Biochemist: The target is a DUF2922 domain-containing protein from Eubacteriales: MKLWIKTYVGDKITNSIVLSKKGVSRDVFDEMLKEAVDAFDLSTPVVLSQHFHHFANYNSVKFLPRDFVEPVDFDKLVVENVKED

The starting antibody Fv, numbered sequentially along each chain, is: VH: DVQLQESGPSLVKPSQTLSLTCSVTGDSSTILNWSWIRKFPGNRLEYMGFVDFDGETEYNPSLKSRISITRDTSKNQYYLDLNSVTTEDTATYYCANGSLEYWGQGTLVTVSA VL: DIVLTQSPATLSVTPGNSVSLSCRASQSVDDYLHWYQQKSHESPRLLIKYASQSESGIPSRFSGSGSGTDFTLSINSVETEDFGMYFCQQDLGYLSTFGGGTKLEIK

Folding the sequences together gives this model.
């Protein structure tokens, strides 16, 4: 599974990472999200079932500031499933 | 692009199981979930449920006791089983991806004695 | 579950005129509201995603607006090929639901 994980302020990308990991599962998604937020020096957002459901249906999901326990200075964090080579 | 095609019987007797296959061709590498939708006479759409990439399912509560959605990833095929059908299950059945962007052509299934 | 109520049920229009179709949700769906067109004997066609984002290849006369509970699909200068059924669909809830549809027909 190949994920492009970004933070935005307005239309501007403020953090960006592309990660690849073998397998396709909720556990792999959670691991990759944790790796990305660690690289951004952020806490991991609260991942609800509706977040993962939307990601699985639309190959994309957004996390808003309300999804983070600690305050954040971006408008959204977006996880995008991108095509593997 | 991706193409979806439904196949199965067009006529099913009451109390039998309706079984349909969705065959997927083209580039489906970024499609994770697969959905079944039906359209009743009178143009009402009903979302029936999905199977996800982990093989987990979610079903419309009105169908939960009768529906099964399964997959065979080696064949790139997705299956709908609807048990104990009545004439009220007469509809056009569609398979689609999770975001309902790609739809099959639909297959009319008539439930009649 | 989230109920989507579409109005009117039937809308008769002369080609060249503009129309607006309404979809109301029983609770907020944020911008997770999508619009579909279905002509007779065809599969549904996605027109608008996330309330206002046009799908690739959709004519510019189609536009969507709204958020939360009240949504509108607008068709400027209706063409003869636009007649058919229009559905809204939400995907914020755990299970997706459709509105009852609006039939667009020639006056």
């Amino acid at each position: 599974m190949k994920l492009w994980i970004k933070t935005y302020v307005g239309d501007k990308i403020t953090n960006s990472i592309v990660l690849s990991k073998k397998g396709v599962s909720r556990d792999v998604f959670d691991e990759m999200l944790k790796e990305a937020v660690d690289a951004f020096d952020l806490s991991t957002p609260v991942v609800l079932s509706q977040h993962f459901h939307h990601f699985a249906n639309y190959n994309s999901v957004k996390f808003l500031p309300r999804d983070f326990v600690e305050p954040v200075d971006f408008d959204k964090l977006v996880v995008e499933n991108v095509k593997e080579d | 692009d991706v193409q979806l095609q439904e196949s199965g019987p067009s006529l099913v007797k009451p109390s039998q199981t309706l079984s349909l296959t969705c065959s997927v061709t083209g580039d489906s590498s970024t499609i994770l979930n697969w959905s079944w939708i039906r359209k009743f006479p009178g143009n009402r759409l009903e979302y029936m449920g999905f199977v996800d990439f982990d093989g987990e399912t979610e079903y419309n509560p009105s169908l939960k006791s009768r529906i099964s959605i399964t997959r065979d990833t080696s064949k790139n095929q997705y299956y709908l089983d609807l048990n104990s059908v009545t004439t009220e299950d007469t509809a056009t059945y569609y398979c689609a991806n999770g975001s309902l962007e790609y739809w099959g052509q639909g297959t009319l299934v008539t439930v009649s004695a | 579950d989230i109920v989507l109520t579409q109005s009117p049920a039937t809308l008769s229009v002369t080609p060249g005129n503009s129309v607006s179709l309404s979809c109301r949700a029983s609770q907020s769906v944020d911008d997770y509201l999508h619009w579909y067109q279905q002509k007779s004997h065809e599969s549904p066609r996605l027109l608008i995603k996330y309330a206002s984002q046009s799908e690739s290849g959709i004519p510019s006369r189609f536009s969507g607006s709204g958020s939360g509970t009240d949504f509108t699909l607008s068709i400027n200068s209706v063409e003869t090929e636009d007649f058919g059924m229009y559905f809204c669909q939400q995907d914020l809830g755990y299970l997706s639901t459709f509105g009852g549809g609006t039939k667009l027909e020639i006056k």

Structural biologist: Every structure here is computed, and each verdict on binding comes from those models rather than from measurement.

Biochemist: How would heavy G98→A/light H34→N change engagement with the target?

Structural biologist: It weakens predicted engagement. Light H34, in CDR-L1, hydrogen-bonds to target Y58 and lies against it, while heavy G98, in CDR-H3, grazes target N57. The variant has no reliable placement on the target. Losing the histidine ring may matter, but I can't separate the swaps.

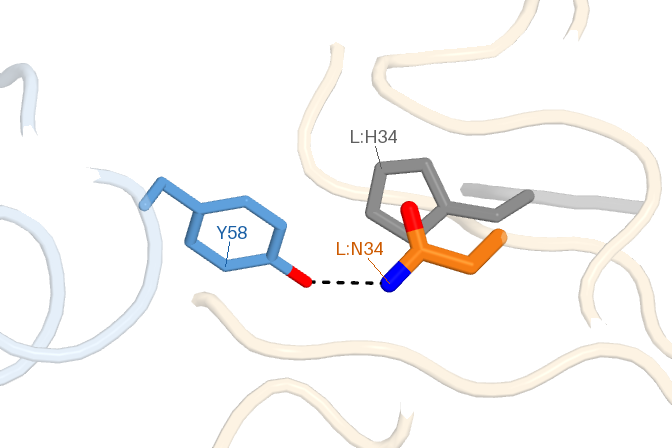
Light H34→N near target Y58, with the old side chain gray, the new one orange and target residues blue. Throughout, dashed lines are the polar contacts of just the one model drawn; only those that persist from model to model count as bonds in the text.

Biochemist: Give me a call on heavy L32→Y/F53→E: keep, cut or indifferent?

Structural biologist: Cut; predicted binding worsens. Heavy L32, in CDR-H1, touches target A56, and heavy F53, in CDR-H2, covers target V24, S25, F52 and A56. No dependable complex emerges after the swaps. A charge on that largely nonpolar patch could be costly, as could the bulkier tyrosine.

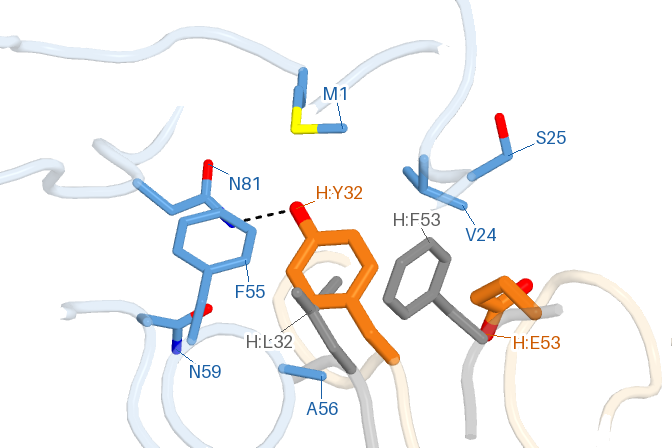
Heavy L32→Y/F53→E near target V24, S25, F55 and A56.

Biochemist: Does heavy L32→K alone bind better or worse than the working design?

Structural biologist: Worse, by prediction. The leucine rests on target A56, whereas with lysine the binder's position becomes uncertain. I infer that this spot prefers a compact, nonpolar side chain to a long, charged one.

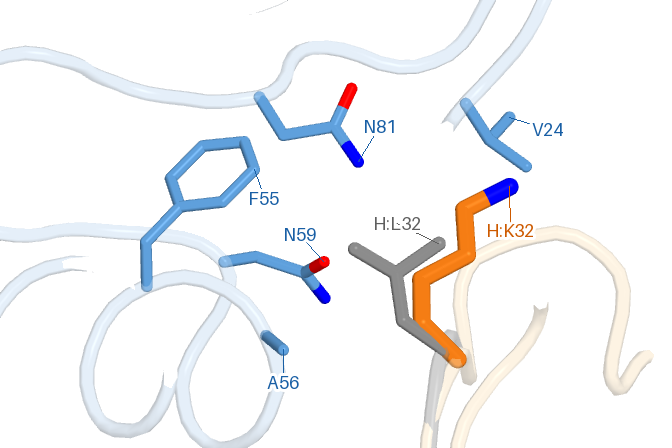
Heavy L32→K near target V24, F55 and A56.

Biochemist: Is heavy F53→D/light Y32→F a tighter or looser binder?

Structural biologist: Looser, in the model, with no trustworthy arrangement to inspect. Aspartate again puts charge where heavy F53 meets the nonpolar patch. Light Y32, which lies against target H54 and K62, also loses its hydroxyl, so either swap could be responsible.

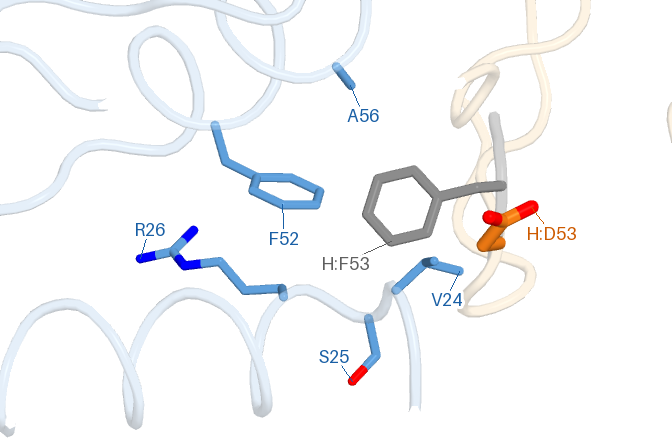
Heavy F53→D near target V24, S25, F52 and A56.

Biochemist: I need something at least as good as the working design. Does heavy S99→F/light Y94→E clear that bar?

Structural biologist: No, its predicted binding falls short. Heavy S99, in CDR-H3, makes a backbone-to-backbone hydrogen bond with target N57 and touches target Y58; light Y94, in CDR-L3, has no consistent contact. The variant's docking is unresolved. Phenylalanine might crowd that close approach, though the new glutamate may contribute.

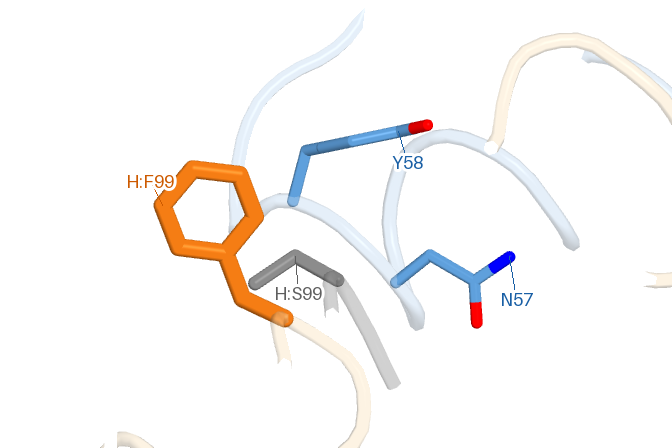
Heavy S99→F beside target N57 and Y58.

Biochemist: Is heavy T30→N/F53→P a better binder?

Structural biologist: Yes, it's predicted to be better, and it becomes the working design. Heavy N30 keeps the threonine's backbone hydrogen bond to target N59 but drops its contact with target K83. Proline retains only target V24 from the phenylalanine's patch. These contacts don't explain the gain. Proline is nonpolar and might stiffen CDR-H2 helpfully, but neither swap can take sole credit.

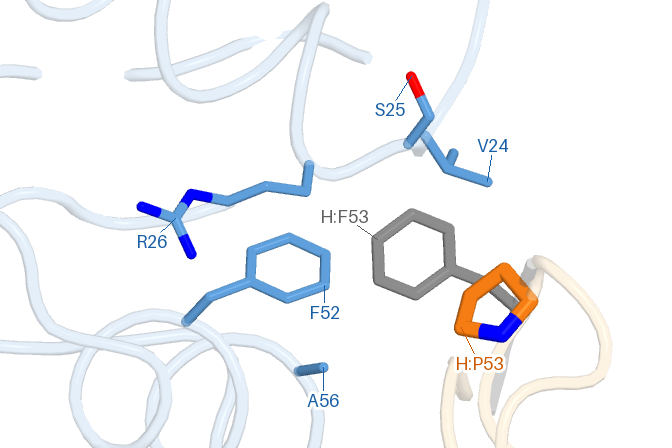
Heavy F53→P near target V24, S25, F52 and A56.

Biochemist: What does heavy S99→Q/light Y50→N do to engagement?

Structural biologist: It weakens it, in the prediction. Glutamine still touches target Y58 and hydrogen-bonds to the target N57 backbone. But light Y50, in CDR-L2, hydrogen-bonds to target H54 and lies against H54 and Y58, and asparagine does neither. Salt bridges from light D30 and D31 to target R66 and K62 also vanish. Those losses seem to outweigh gains such as a hydrogen bond from heavy D52 to target H53.

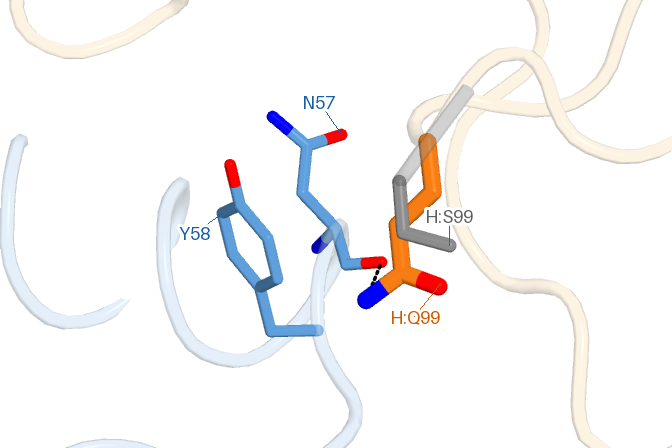
Heavy S99→Q beside target N57 and Y58.

Biochemist: Keep or cut heavy N30→S/P53→D?

Structural biologist: Cut; predicted binding is far worse. The working design holds target N59 through heavy N30 and target V24 through heavy P53, but this variant can't be placed with confidence. Every variant with an acid at heavy 53 has fared poorly, suggesting charge is unwelcome there, although each carries another swap.

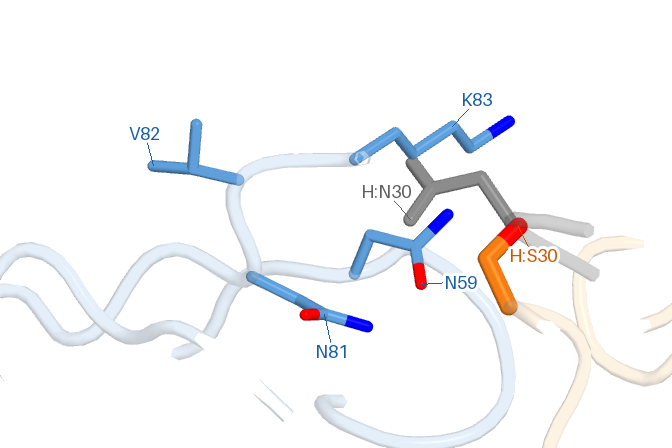
Heavy N30→S near target N59, N81 and K83.

Biochemist: Would heavy L32→Y by itself bind better or worse?

Structural biologist: Worse; modelled binding drops. Tyrosine keeps the leucine's contacts with target V24 and A56, and adds a hydrogen bond and contact with target N81. The extra interactions don't account for the decline. As with lysine, a longer, more polar side chain may simply fit less well than leucine.

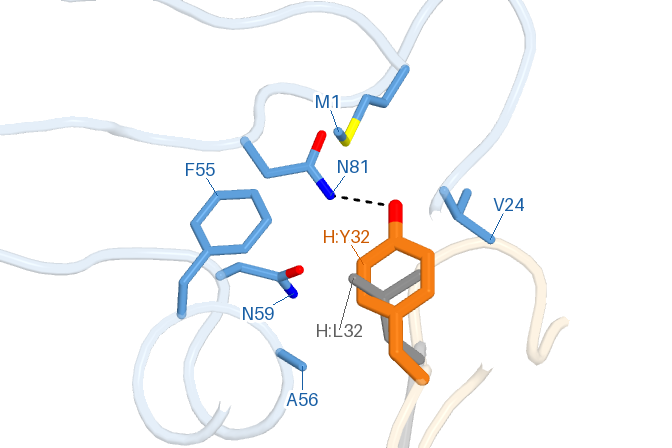
Heavy L32→Y near target V24, A56 and N81.

Biochemist: Is heavy G55→D/light Y94→S tighter or looser?

Structural biologist: Tighter, as computed, so both swaps join the working design. Heavy 55, in CDR-H2, makes no lasting target contact as glycine or aspartate. Light S94 just brushes target Q50, where the tyrosine had no regular partner. That says little about the gain; an indirect effect on loop shape is possible.

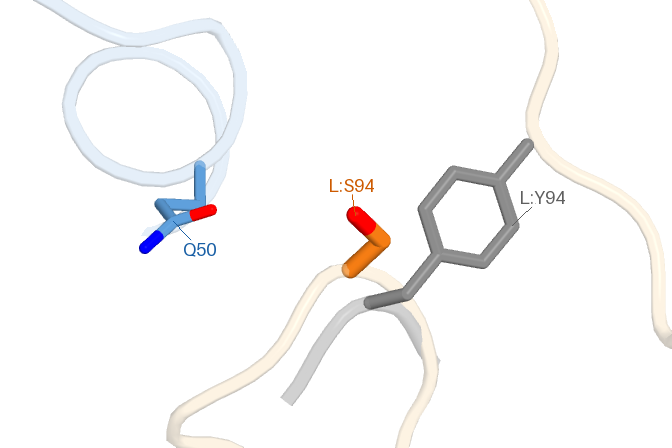
Light Y94→S near target Q50.

Biochemist: Does heavy N30→D/light D91→P at least match the working design?

Structural biologist: No, it's predicted to fall short. Heavy N30 here holds target N59 and touches K83; aspartate keeps both and adds a salt bridge to K83. In CDR-L3, proline touches target H54 and Y58 but lacks light D91's hydrogen bond to Y58. Light H34 loses its bond to Y58 too, and light Y50 loses its ring contacts. Although light Q89 gains a hydrogen bond to Y58, the disruption around that tyrosine probably dominates.

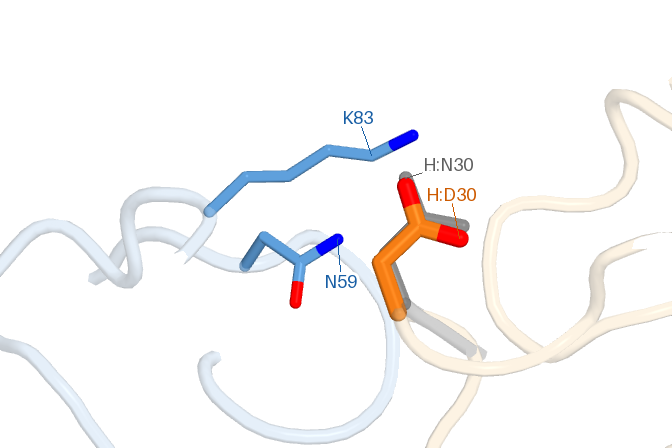
Heavy N30→D beside target N59 and K83.

Biochemist: Is heavy N30→G an improvement?

Structural biologist: No, it's a poorer binder in the prediction. The backbone hydrogen bond to target N59 survives, but the contact with target K83 goes. A side chain here probably helps, by touching the lysine or by keeping CDR-H1 less flexible than glycine does.

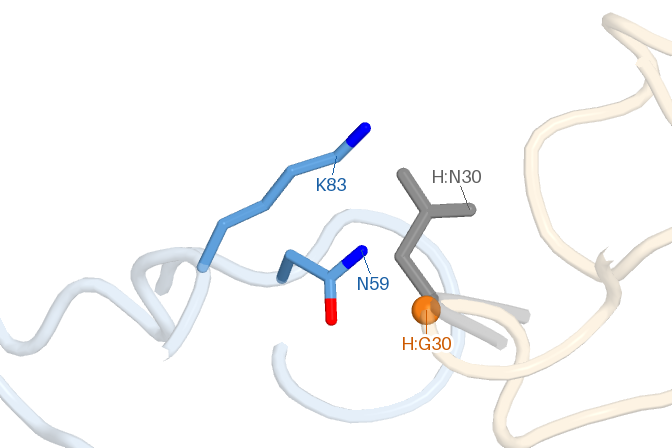
Heavy N30→G beside target N59 and K83.

Biochemist: How would heavy S99→I/light L92→Y affect engagement?

Structural biologist: It greatly weakens predicted engagement. Heavy S99 sits against target N57 and Y58, while light L92 only skims target Q50. With both enlarged, the model offers no convincing complex. Branched isoleucine may crowd the backbone hydrogen bond to N57, but the tyrosine could share the blame.

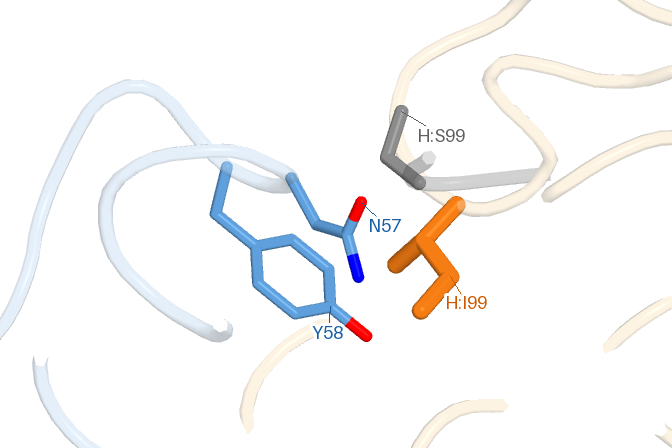
Heavy S99→I beside target N57 and Y58.

Biochemist: What's your call on heavy G98→Y/light Y50→S?

Structural biologist: Cut; computed binding is far worse, and the docking becomes unreliable. A large ring replaces the glycine next to target N57, while serine removes the ring that meets target H54 and Y58. Crowding at one site and a gap at the other are both plausible.

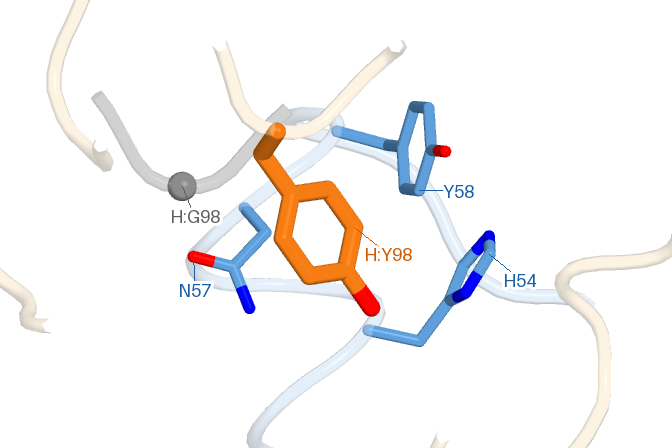
Heavy G98→Y near target H54, N57 and Y58.

Biochemist: Does light Y50→W bind better or worse?

Structural biologist: Better; predicted binding improves, and the working design takes the swap. Tryptophan stays against target Y58 but gives up the tyrosine's hydrogen bond and contact with target H54, which gains backbone hydrogen bonds from light D91 and L92 instead. The light D31 salt bridge to target K62 goes, as does packing of heavy N33 against target N57 and light H34 against Y58. The broader ring may seat CDR-L3 more favorably against H54.

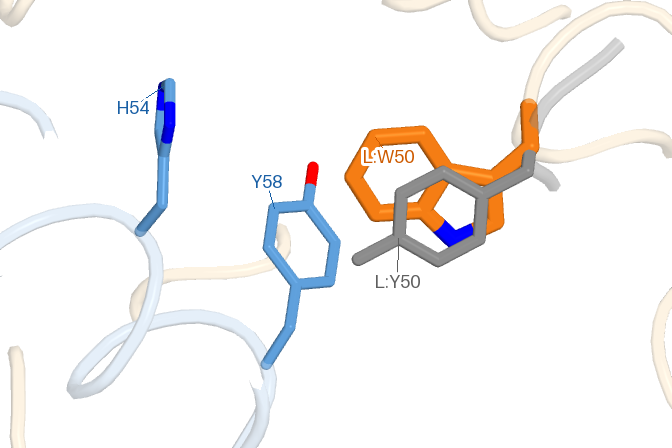
Light Y50→W beside target H54 and Y58.

Biochemist: Is heavy D52→E/S99→R tighter or looser?

Structural biologist: Looser, according to the model. Heavy D52 hardly reaches target F52, whereas glutamate contacts F52 and H53 and hydrogen-bonds to H53. Arginine keeps the serine's contact with target Y58 and adds N57, and light S94 now touches target H53. However, heavy D54 loses its hydrogen bond to the target R26 backbone, and light D91 no longer lies against Y58. The longer side chains may displace more useful contacts.

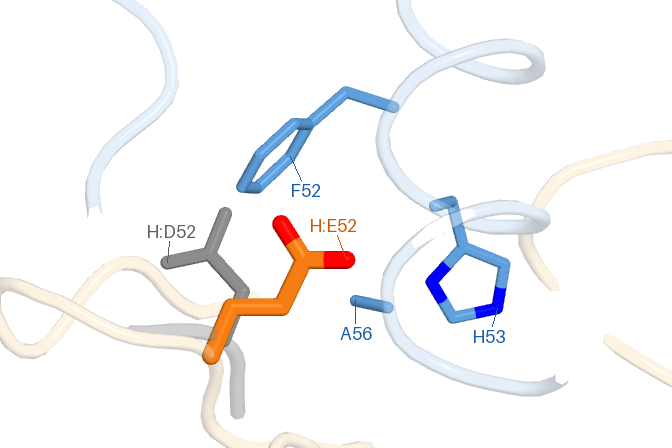
Heavy D52→E near target F52, H53 and A56.

Biochemist: Which design comes out best overall?

Structural biologist: The one carrying heavy T30→N/F53→P/G55→D and light Y50→W/Y94→S. Its predicted binding is far better than the starting design's, and its modelled interface is moderately confident.

Its sequence is: VH: DVQLQESGPSLVKPSQTLSLTCSVTGDSSNILNWSWIRKFPGNRLEYMGFVDPDDETEYNPSLKSRISITRDTSKNQYYLDLNSVTTEDTATYYCANGSLEYWGQGTLVTVSA VL: DIVLTQSPATLSVTPGNSVSLSCRASQSVDDYLHWYQQKSHESPRLLIKWASQSESGIPSRFSGSGSGTDFTLSINSVETEDFGMYFCQQDLGSLSTFGGGTKLEIK

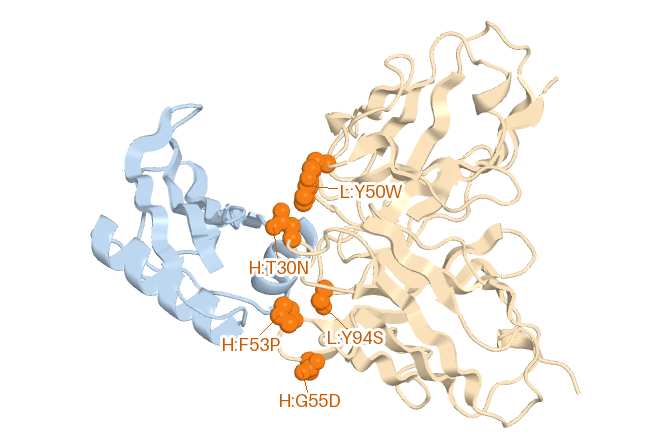
The final complex, with the target pale blue, the binder pale orange and side chains that differ from the start as orange spheres.

Biochemist: So what does this target want from a binder?

Structural biologist: The predictions favor a close fit around the target's helical stretch from F52 to Y58. Target Y58 is held by a large aromatic at light 50, best as tryptophan, and by hydrogen bonds from light H34 and D91. Light Y32 and the CDR-L3 backbone meet target H54, while heavy F50 and N33 engage target H53 and N57.

Around target V24, F52, F55 and A56, the models favor compact nonpolar side chains: leucine at heavy 32 and proline at heavy 53. At the edges, heavy N30 holds target N59, heavy D27 pairs with target K83, and heavy D54 bonds to the target R26 backbone.

Avoid lysine or tyrosine at heavy 32 and glycine at heavy 30. More tentatively, since these come only in paired swaps, avoid acids at heavy 53, larger residues at heavy 98 or 99, and small ones at light 50. An added hydrogen bond or salt bridge does not by itself guarantee better predicted binding.